# Designing a minibinder for a DUF4268 domain-containing protein

The target is a DUF4268 domain-containing protein from Poribacteria bacterium.

Target sequence: MAIGTASLQKGGFKQPAFTKGEFVSLFGRNKEATTEKSDVDVRKQYAEDFKAFMEKSHLQFFRQDIVGEIIYIGYLIRKPNQSGIWLYVLVGSGMIAAGLRVLSPKHIDILEKQKKDIQAYFNEELDWRGNGVGISRFGTDLMDVSDRNEQFYFLRKTLETLDFVFRDRVDKLD

Starting binder sequence: MTEEQKKEYREEIRGLFEFVKKILKEYLDEEDKKEIAKEKIKQIDEEKEKMEKENLYDDEEAVDKALSEMNDVLEAVE

Every structure here is a prediction, and every binding outcome is computed from those structures rather than measured.

## 1. E78D

The starting design is the first reference. Its last residue, E78, rests against the target's loop residue N81, and E78D shortens it while keeping the charge. Predicted binding is essentially unchanged. D78 hydrogen-bonds to the target's S83 instead, apparently an even trade. The starting design remains the reference.

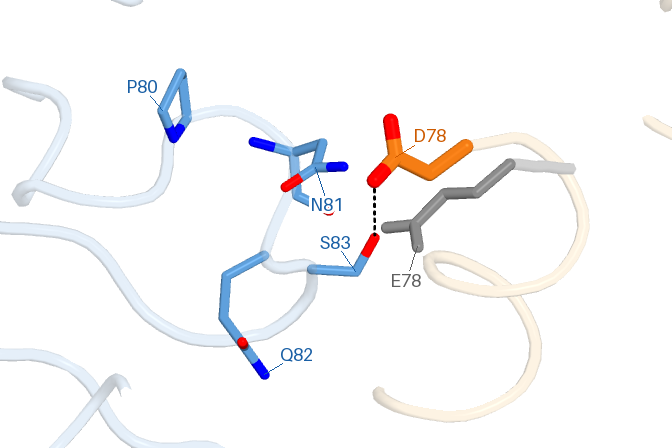
E78D beside target residues P80 through S83, with the old side chain in gray, the new one in orange and the target's residues in blue. The close-ups each come from a single predicted structure, whose polar contacts are dashed; a bond that most other predictions lack is treated as absent in the text.

## 2. I23T

I23, in the binder's first helix, packs against F62 and R63 on a target strand. With the smaller, more polar threonine there, the design is predicted to bind about as well. T23 hydrogen-bonds to R63, which may offset the lost packing, while binder residues E12 and K22 give up hydrogen bonds elsewhere. The substitution is not kept.

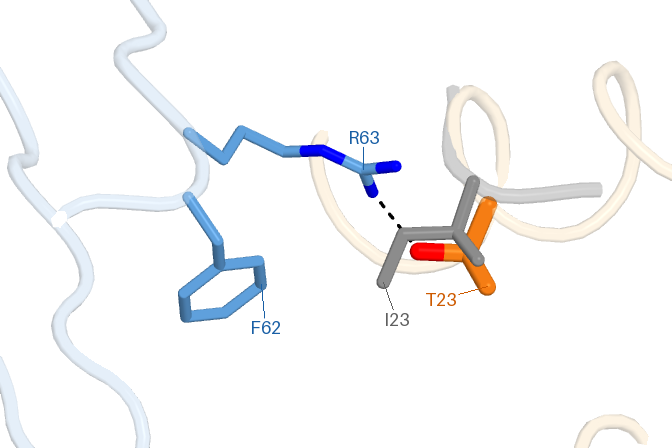
I23T with target residues F62 and R63.

## 3. Y9N

The binder's Y9, also in the first helix, only grazes the target's R129, G130 and N131. Replacing it with asparagine makes little difference to predicted binding. N9 just brushes R129, and a few contacts elsewhere lapse. The ring seems to contribute little in this pose, and the reference stands.

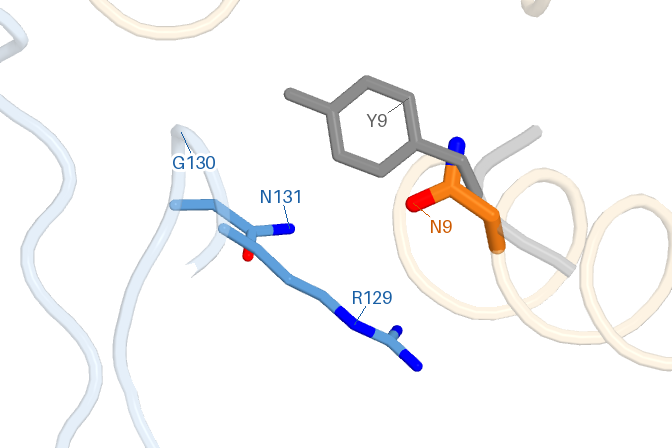
Y9N near target residues R129, G130 and N131.

## 4. E12K

E12, in the binder's first helix, forms a salt bridge with the target's R129 and a hydrogen bond with N131. E12K reverses its charge. The design is predicted to bind far worse, and the model no longer places it on the target with any confidence. A likely reason is that lysine turns attraction into repulsion near the target's R129 and R101. The reference keeps E12.

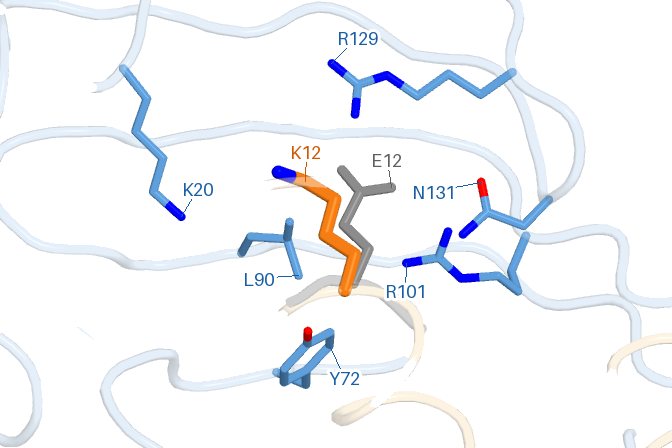
E12K overlaid on the reference pose, with target residues including R101, R129 and N131.

## 5. E4Q

Near the binder's N-terminus, E4 makes no consistent contact with the target. E4Q removes its charge, and predicted binding holds level. Q4 finds no lasting partner either, so the position appears to lie outside the interface. The reference is unchanged.

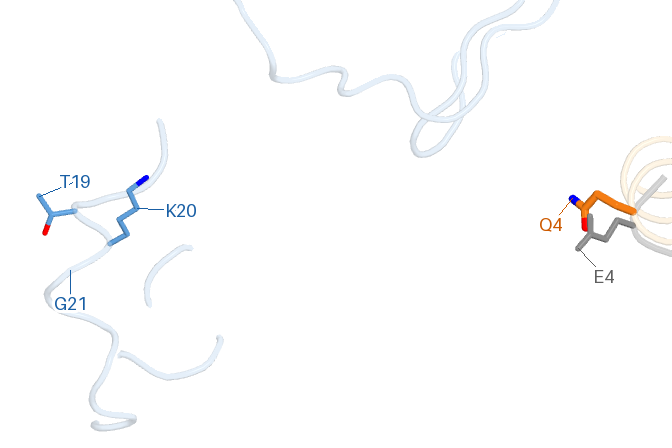
E4Q with target residues T19, K20 and G21.

## 6. E4K, L16K and L67F

This design makes three substitutions in the binder. E4 has no regular partner, L16 packs against the target's R101, L103 and N131, and L67, in the third helix, lies against L103, P105 and N131.

Predicted binding is much weaker, with no reliable pose from which to read contacts. L16K is a plausible culprit, since it puts a positive charge into a packed site beside R101. The bulk of F67 or the charge reversal at position 4 could also contribute, and their effects cannot be separated. All three are dropped.

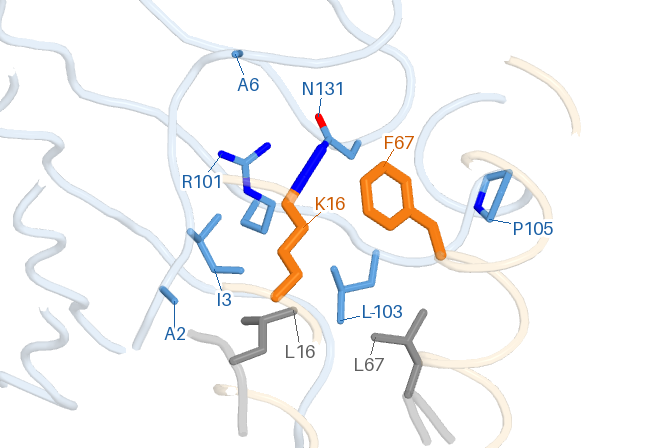
L16K and L67F with target residues including R101, L103, P105 and N131.

## 7. E11D, D64N and E78Q

The binder's E11, in the first helix, lightly touches the target's Y72. D64, in the third helix, skims P105, and the terminal E78 lies against N81. These substitutions shorten the first acidic side chain and neutralize the other two.

The design is predicted to bind far better and becomes the reference. D11 packs against the target's I70, although it also sits near the like charge of E69. N64 has no persistent contact, and Q78 hydrogen-bonds to the backbone of S83. Elsewhere, the binder's E8 gains packing on M95, while E12 and L16 lose contacts with N131 and K22 loses its hydrogen bond to the I66 backbone. The pattern suggests that the first helix settles slightly differently, but no single substitution can take the credit.

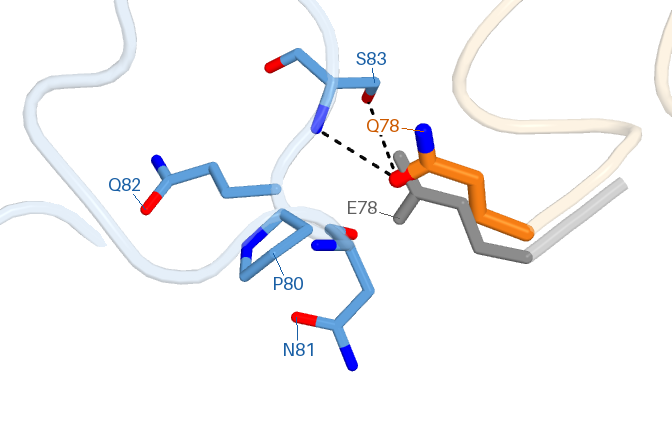
E78Q beside target residues P80 through S83.

## 8. K22G

In the reference, K22 of the binder's first helix hydrogen-bonds to the backbone of the target's Q64 and packs against D65. K22G removes the side chain entirely. Predicted binding is much stronger, and this design is the new reference.

G22 itself scarcely reaches the target's R63, and the gains appear elsewhere. The binder's F19 now packs against G74, L74 against the target's W86, and E8 hydrogen-bonds to the backbone of G94. Glycine usually costs helix stability, but here removing a long side chain may let the binder seat more closely against the target's strands.

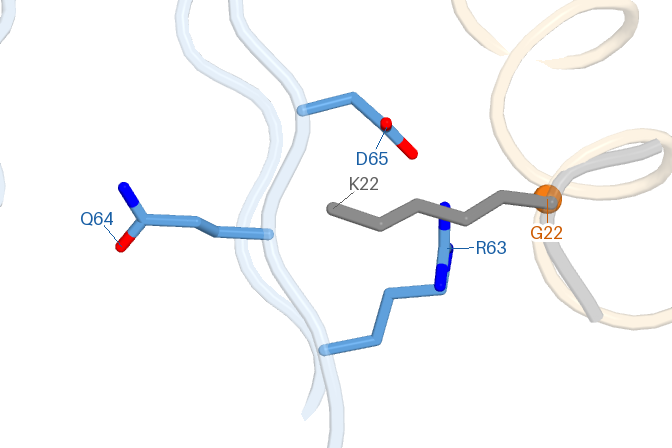
K22G with target residues R63, Q64 and D65.

## 9. G15A

G15, in the binder's first helix, makes only glancing contact with the target's Y72. Alanine adds a methyl group, and the design is predicted to bind better. A15 packs against the target's V67, I70 and Y72, probably filling a small hydrophobic gap. Alanine also favors a helix more than glycine does. G15A joins the reference.

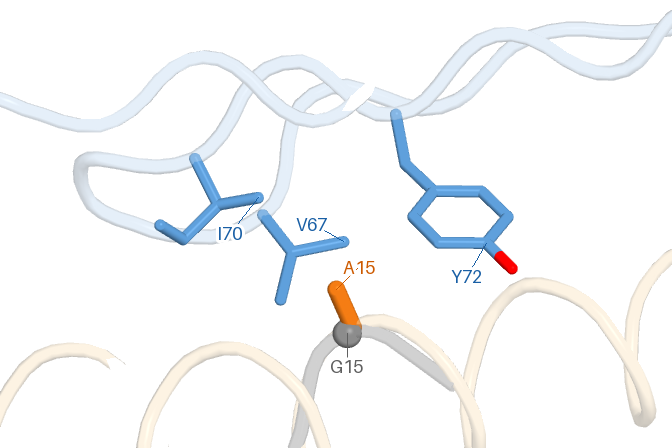
G15A with target residues V67, I70 and Y72.

## 10. L67V

The binder's L67 now packs against the target's L103, G130 and N131. Shortening it to valine leaves predicted binding about the same. V67 still reaches L103 and N131, and the neighboring S68 gains contact with the target's P105. The binder's M70 loses its packing on L103, and Y9 loses a hydrogen bond it has acquired with the target's D127. A smaller hydrophobic residue seems adequate here, but the reference retains leucine.

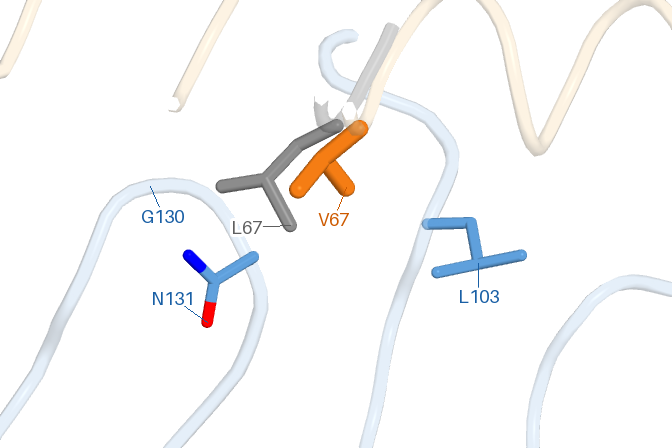
L67V with target residues L103, G130 and N131.

## 11. E12Y

In the current reference, the binder's E12 packs against the target's L90 and forms its salt bridge with R101. E12Y substitutes a large, neutral aromatic side chain, and predicted binding is weaker.

Y12 packs against Y72 and L90 and hydrogen-bonds to R101, while the binder's Y9 loses its contacts with D127 and F138. The added packing apparently does not repay the lost ion pair. Together with E12K, this suggests that the site favors a negative charge, and E12 stays.

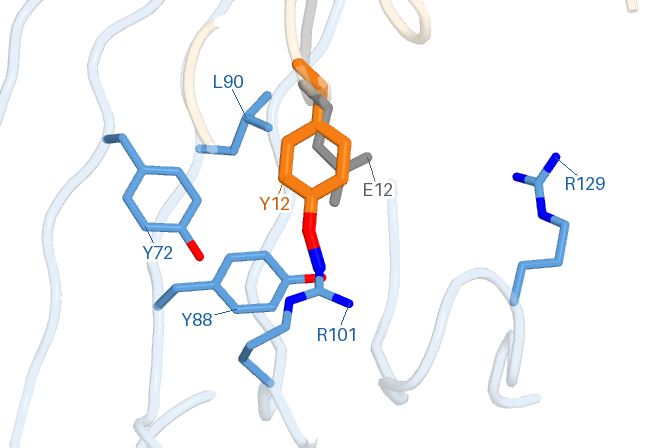
E12Y with target residues including Y72, L90, R101 and R129.

## 12. L67K

L67K puts a positive charge where the binder's leucine meets the target's L103, G130 and N131. This design is predicted to bind worse. K67 still packs against L103 and N131, but its charge lies close to the target's R101. The changes elsewhere match those seen with the tolerated valine, which points to charge repulsion as the likely cost. The substitution is discarded.

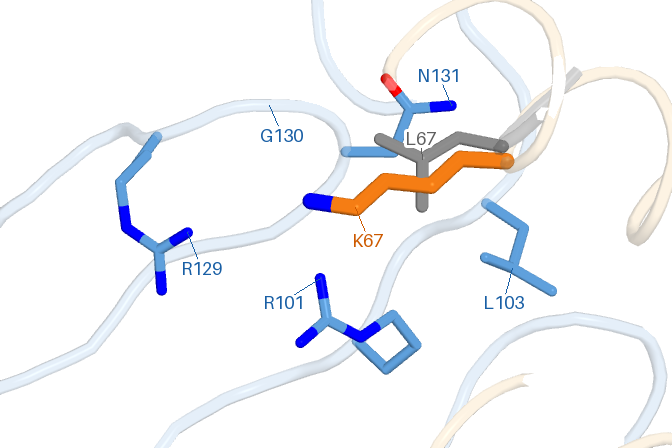
L67K with target residues including R101, L103 and N131.

## 13. I23V

The binder's I23 now lies against the target's F62 and W86, and I23V trims it by one carbon. There is no appreciable change in predicted binding. V23 keeps the contact with F62 but no longer reaches W86. As with threonine earlier, the full length of isoleucine seems dispensable. The reference remains as it is.

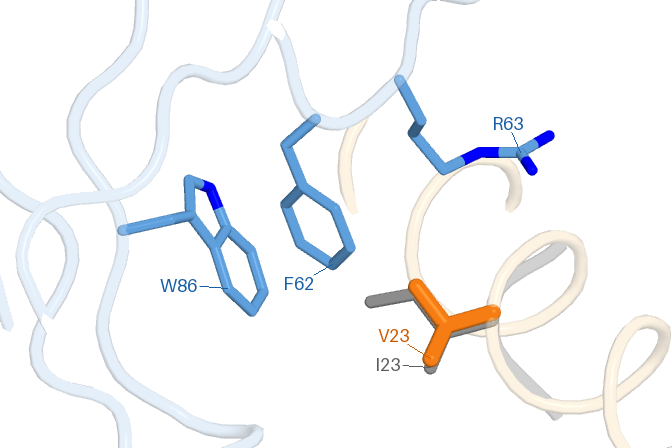
I23V with target residues F62, R63 and W86.

## 14. E8D, S68T and M70W

E8, in the binder's first helix, hydrogen-bonds to the backbone of the target's G94 and packs against G94, M95 and F138. In the third helix, S68 grazes the target's P105 and M70 packs against L103. This design shortens the first side chain and enlarges the other two.

It is predicted to bind far worse. D8 retains only the M95 contact, T68 packs against P105, and W70 hardly meets L103. The binder's Y9 also loses D127 and F138. Aspartate may be too short, or tryptophan too bulky to fit, but this design cannot show which substitution is responsible. None is carried forward.

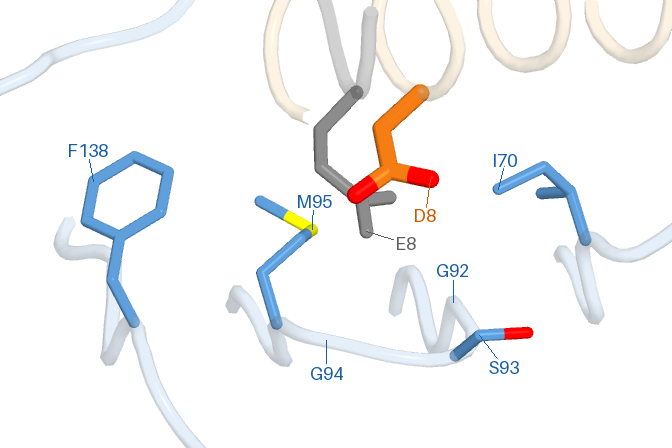
E8D with target residues including G94, M95 and F138.

## 15. E8F

E8F replaces the binder glutamate that contacts the target's G94, M95 and F138 with an aromatic ring. Predicted binding stays close to that of the reference. F8 packs broadly against the target's I70, L90, G92, M95, I96 and A97. However, the G94 hydrogen bond is gone, the binder's Y9 loses D127 and F138, and A15 loses I70. Gains and losses appear to cancel, and the reference keeps E8.

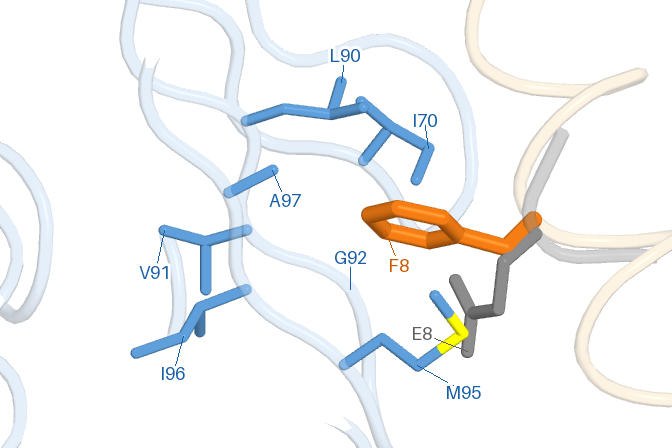
E8F with target residues including I70, L90, M95 and A97.

## 16. L16V

L16, in the binder's first helix, now packs against the target's W86 and R101. With the shorter, beta-branched valine, predicted binding is weaker. V16 touches the same residues, but the pose shifts. The binder's E8 exchanges the target's G94 for S93 and I70, and Q5 loses F138. Leucine's reach probably helps set how the helix lies on the target, and L16 is retained.

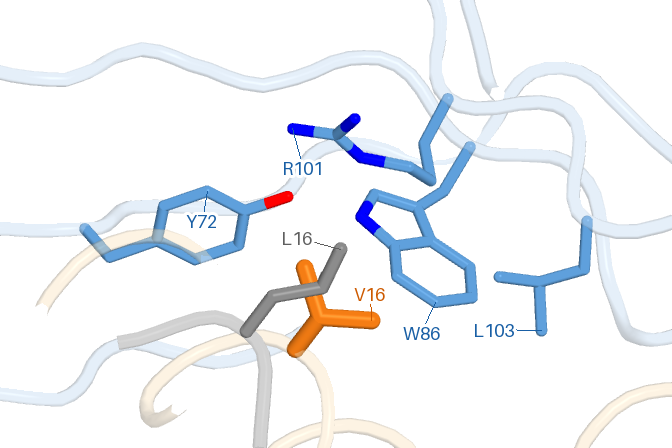
L16V with target residues Y72, W86, R101 and L103.

## 17. Q78H

The binder's terminal Q78 now only brushes the target loop at N81, Q82 and S83. With histidine in its place, the design is predicted to bind much as before. H78 hydrogen-bonds to the N81 backbone and packs against N81 and S83. Such contacts may count for little at a chain end that is probably mobile. The reference keeps Q78.

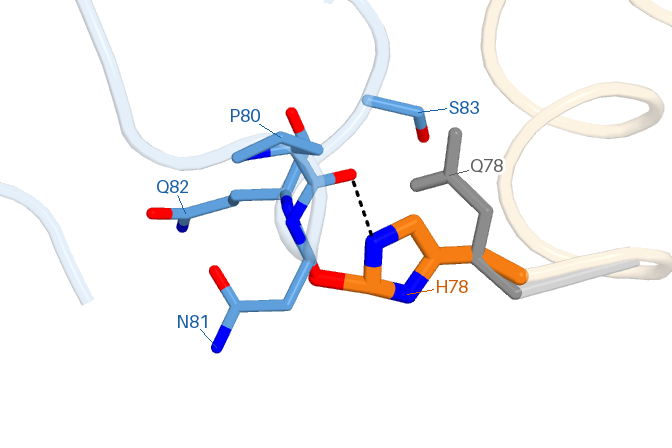
Q78H beside target residues P80 through S83.

## 18. N71L

N71, in the binder's third helix, packs against the target's L103 and S104 and hydrogen-bonds to the S104 backbone. N71L replaces its amide with a hydrophobic group of similar size. The design is predicted to bind worse. L71 preserves the packing but cannot make the hydrogen bond, and the binder's M70 and E8 lose packing on L103 and G94, respectively. The target's backbone here probably needs a polar partner, so N71 stays.

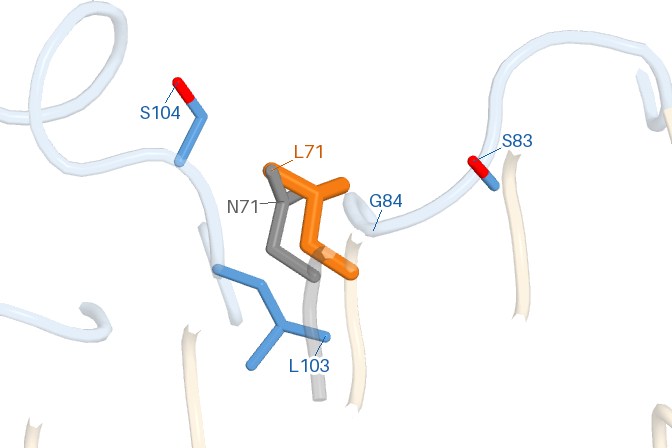
N71L with target residues including L103 and S104.

## What the target asks of a binder

The best design is the reference established by design 9, carrying E11D, G15A, K22G, D64N and E78Q. It is predicted to bind far better than the starting design, with a confidently modelled interface.

Final binder sequence: MTEEQKKEYRDEIRALFEFVKGILKEYLDEEDKKEIAKEKIKQIDEEKEKMEKENLYDDEEAVNKALSEMNDVLEAVQ

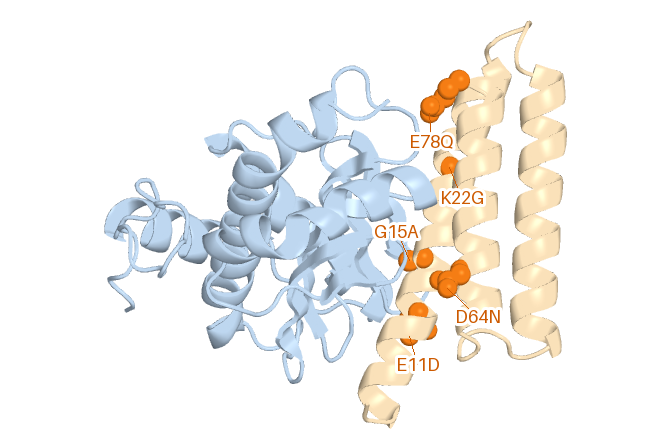
The whole final complex, with the target in pale blue, the binder in pale orange and the side chains that differ from the start as orange spheres.

The binder's first helix carries most of the interface. The predictions favor a negative charge at position 12, paired with the target's R101, and leucine at 16, against W86 and R101. They favor alanine at 15, among the target's V67, I70 and Y72, and glycine over lysine at 22. The binder's F19 packs among F62, R63, Y72 and W86, while K7 and E26 pair with the target's E69 and R63, although none of these three is tested by substitution.

On the third helix, the predictions favor leucine or valine at 67, against the target's L103, and asparagine at 71, where it hydrogen-bonds to the S104 backbone. D11, N64 and Q78 are supported only as a group. Binder positions 4, 23 and 78 tolerate modest changes, and position 8 accepts either glutamate or phenylalanine.

The predictions argue against positive charge near the target's R101 and R129, against shortening L16, and against trading the polar interactions of E12 or N71 for hydrophobic packing. Added contacts do not by themselves improve predicted binding: a side chain must also suit the local charge and leave its neighbors well seated.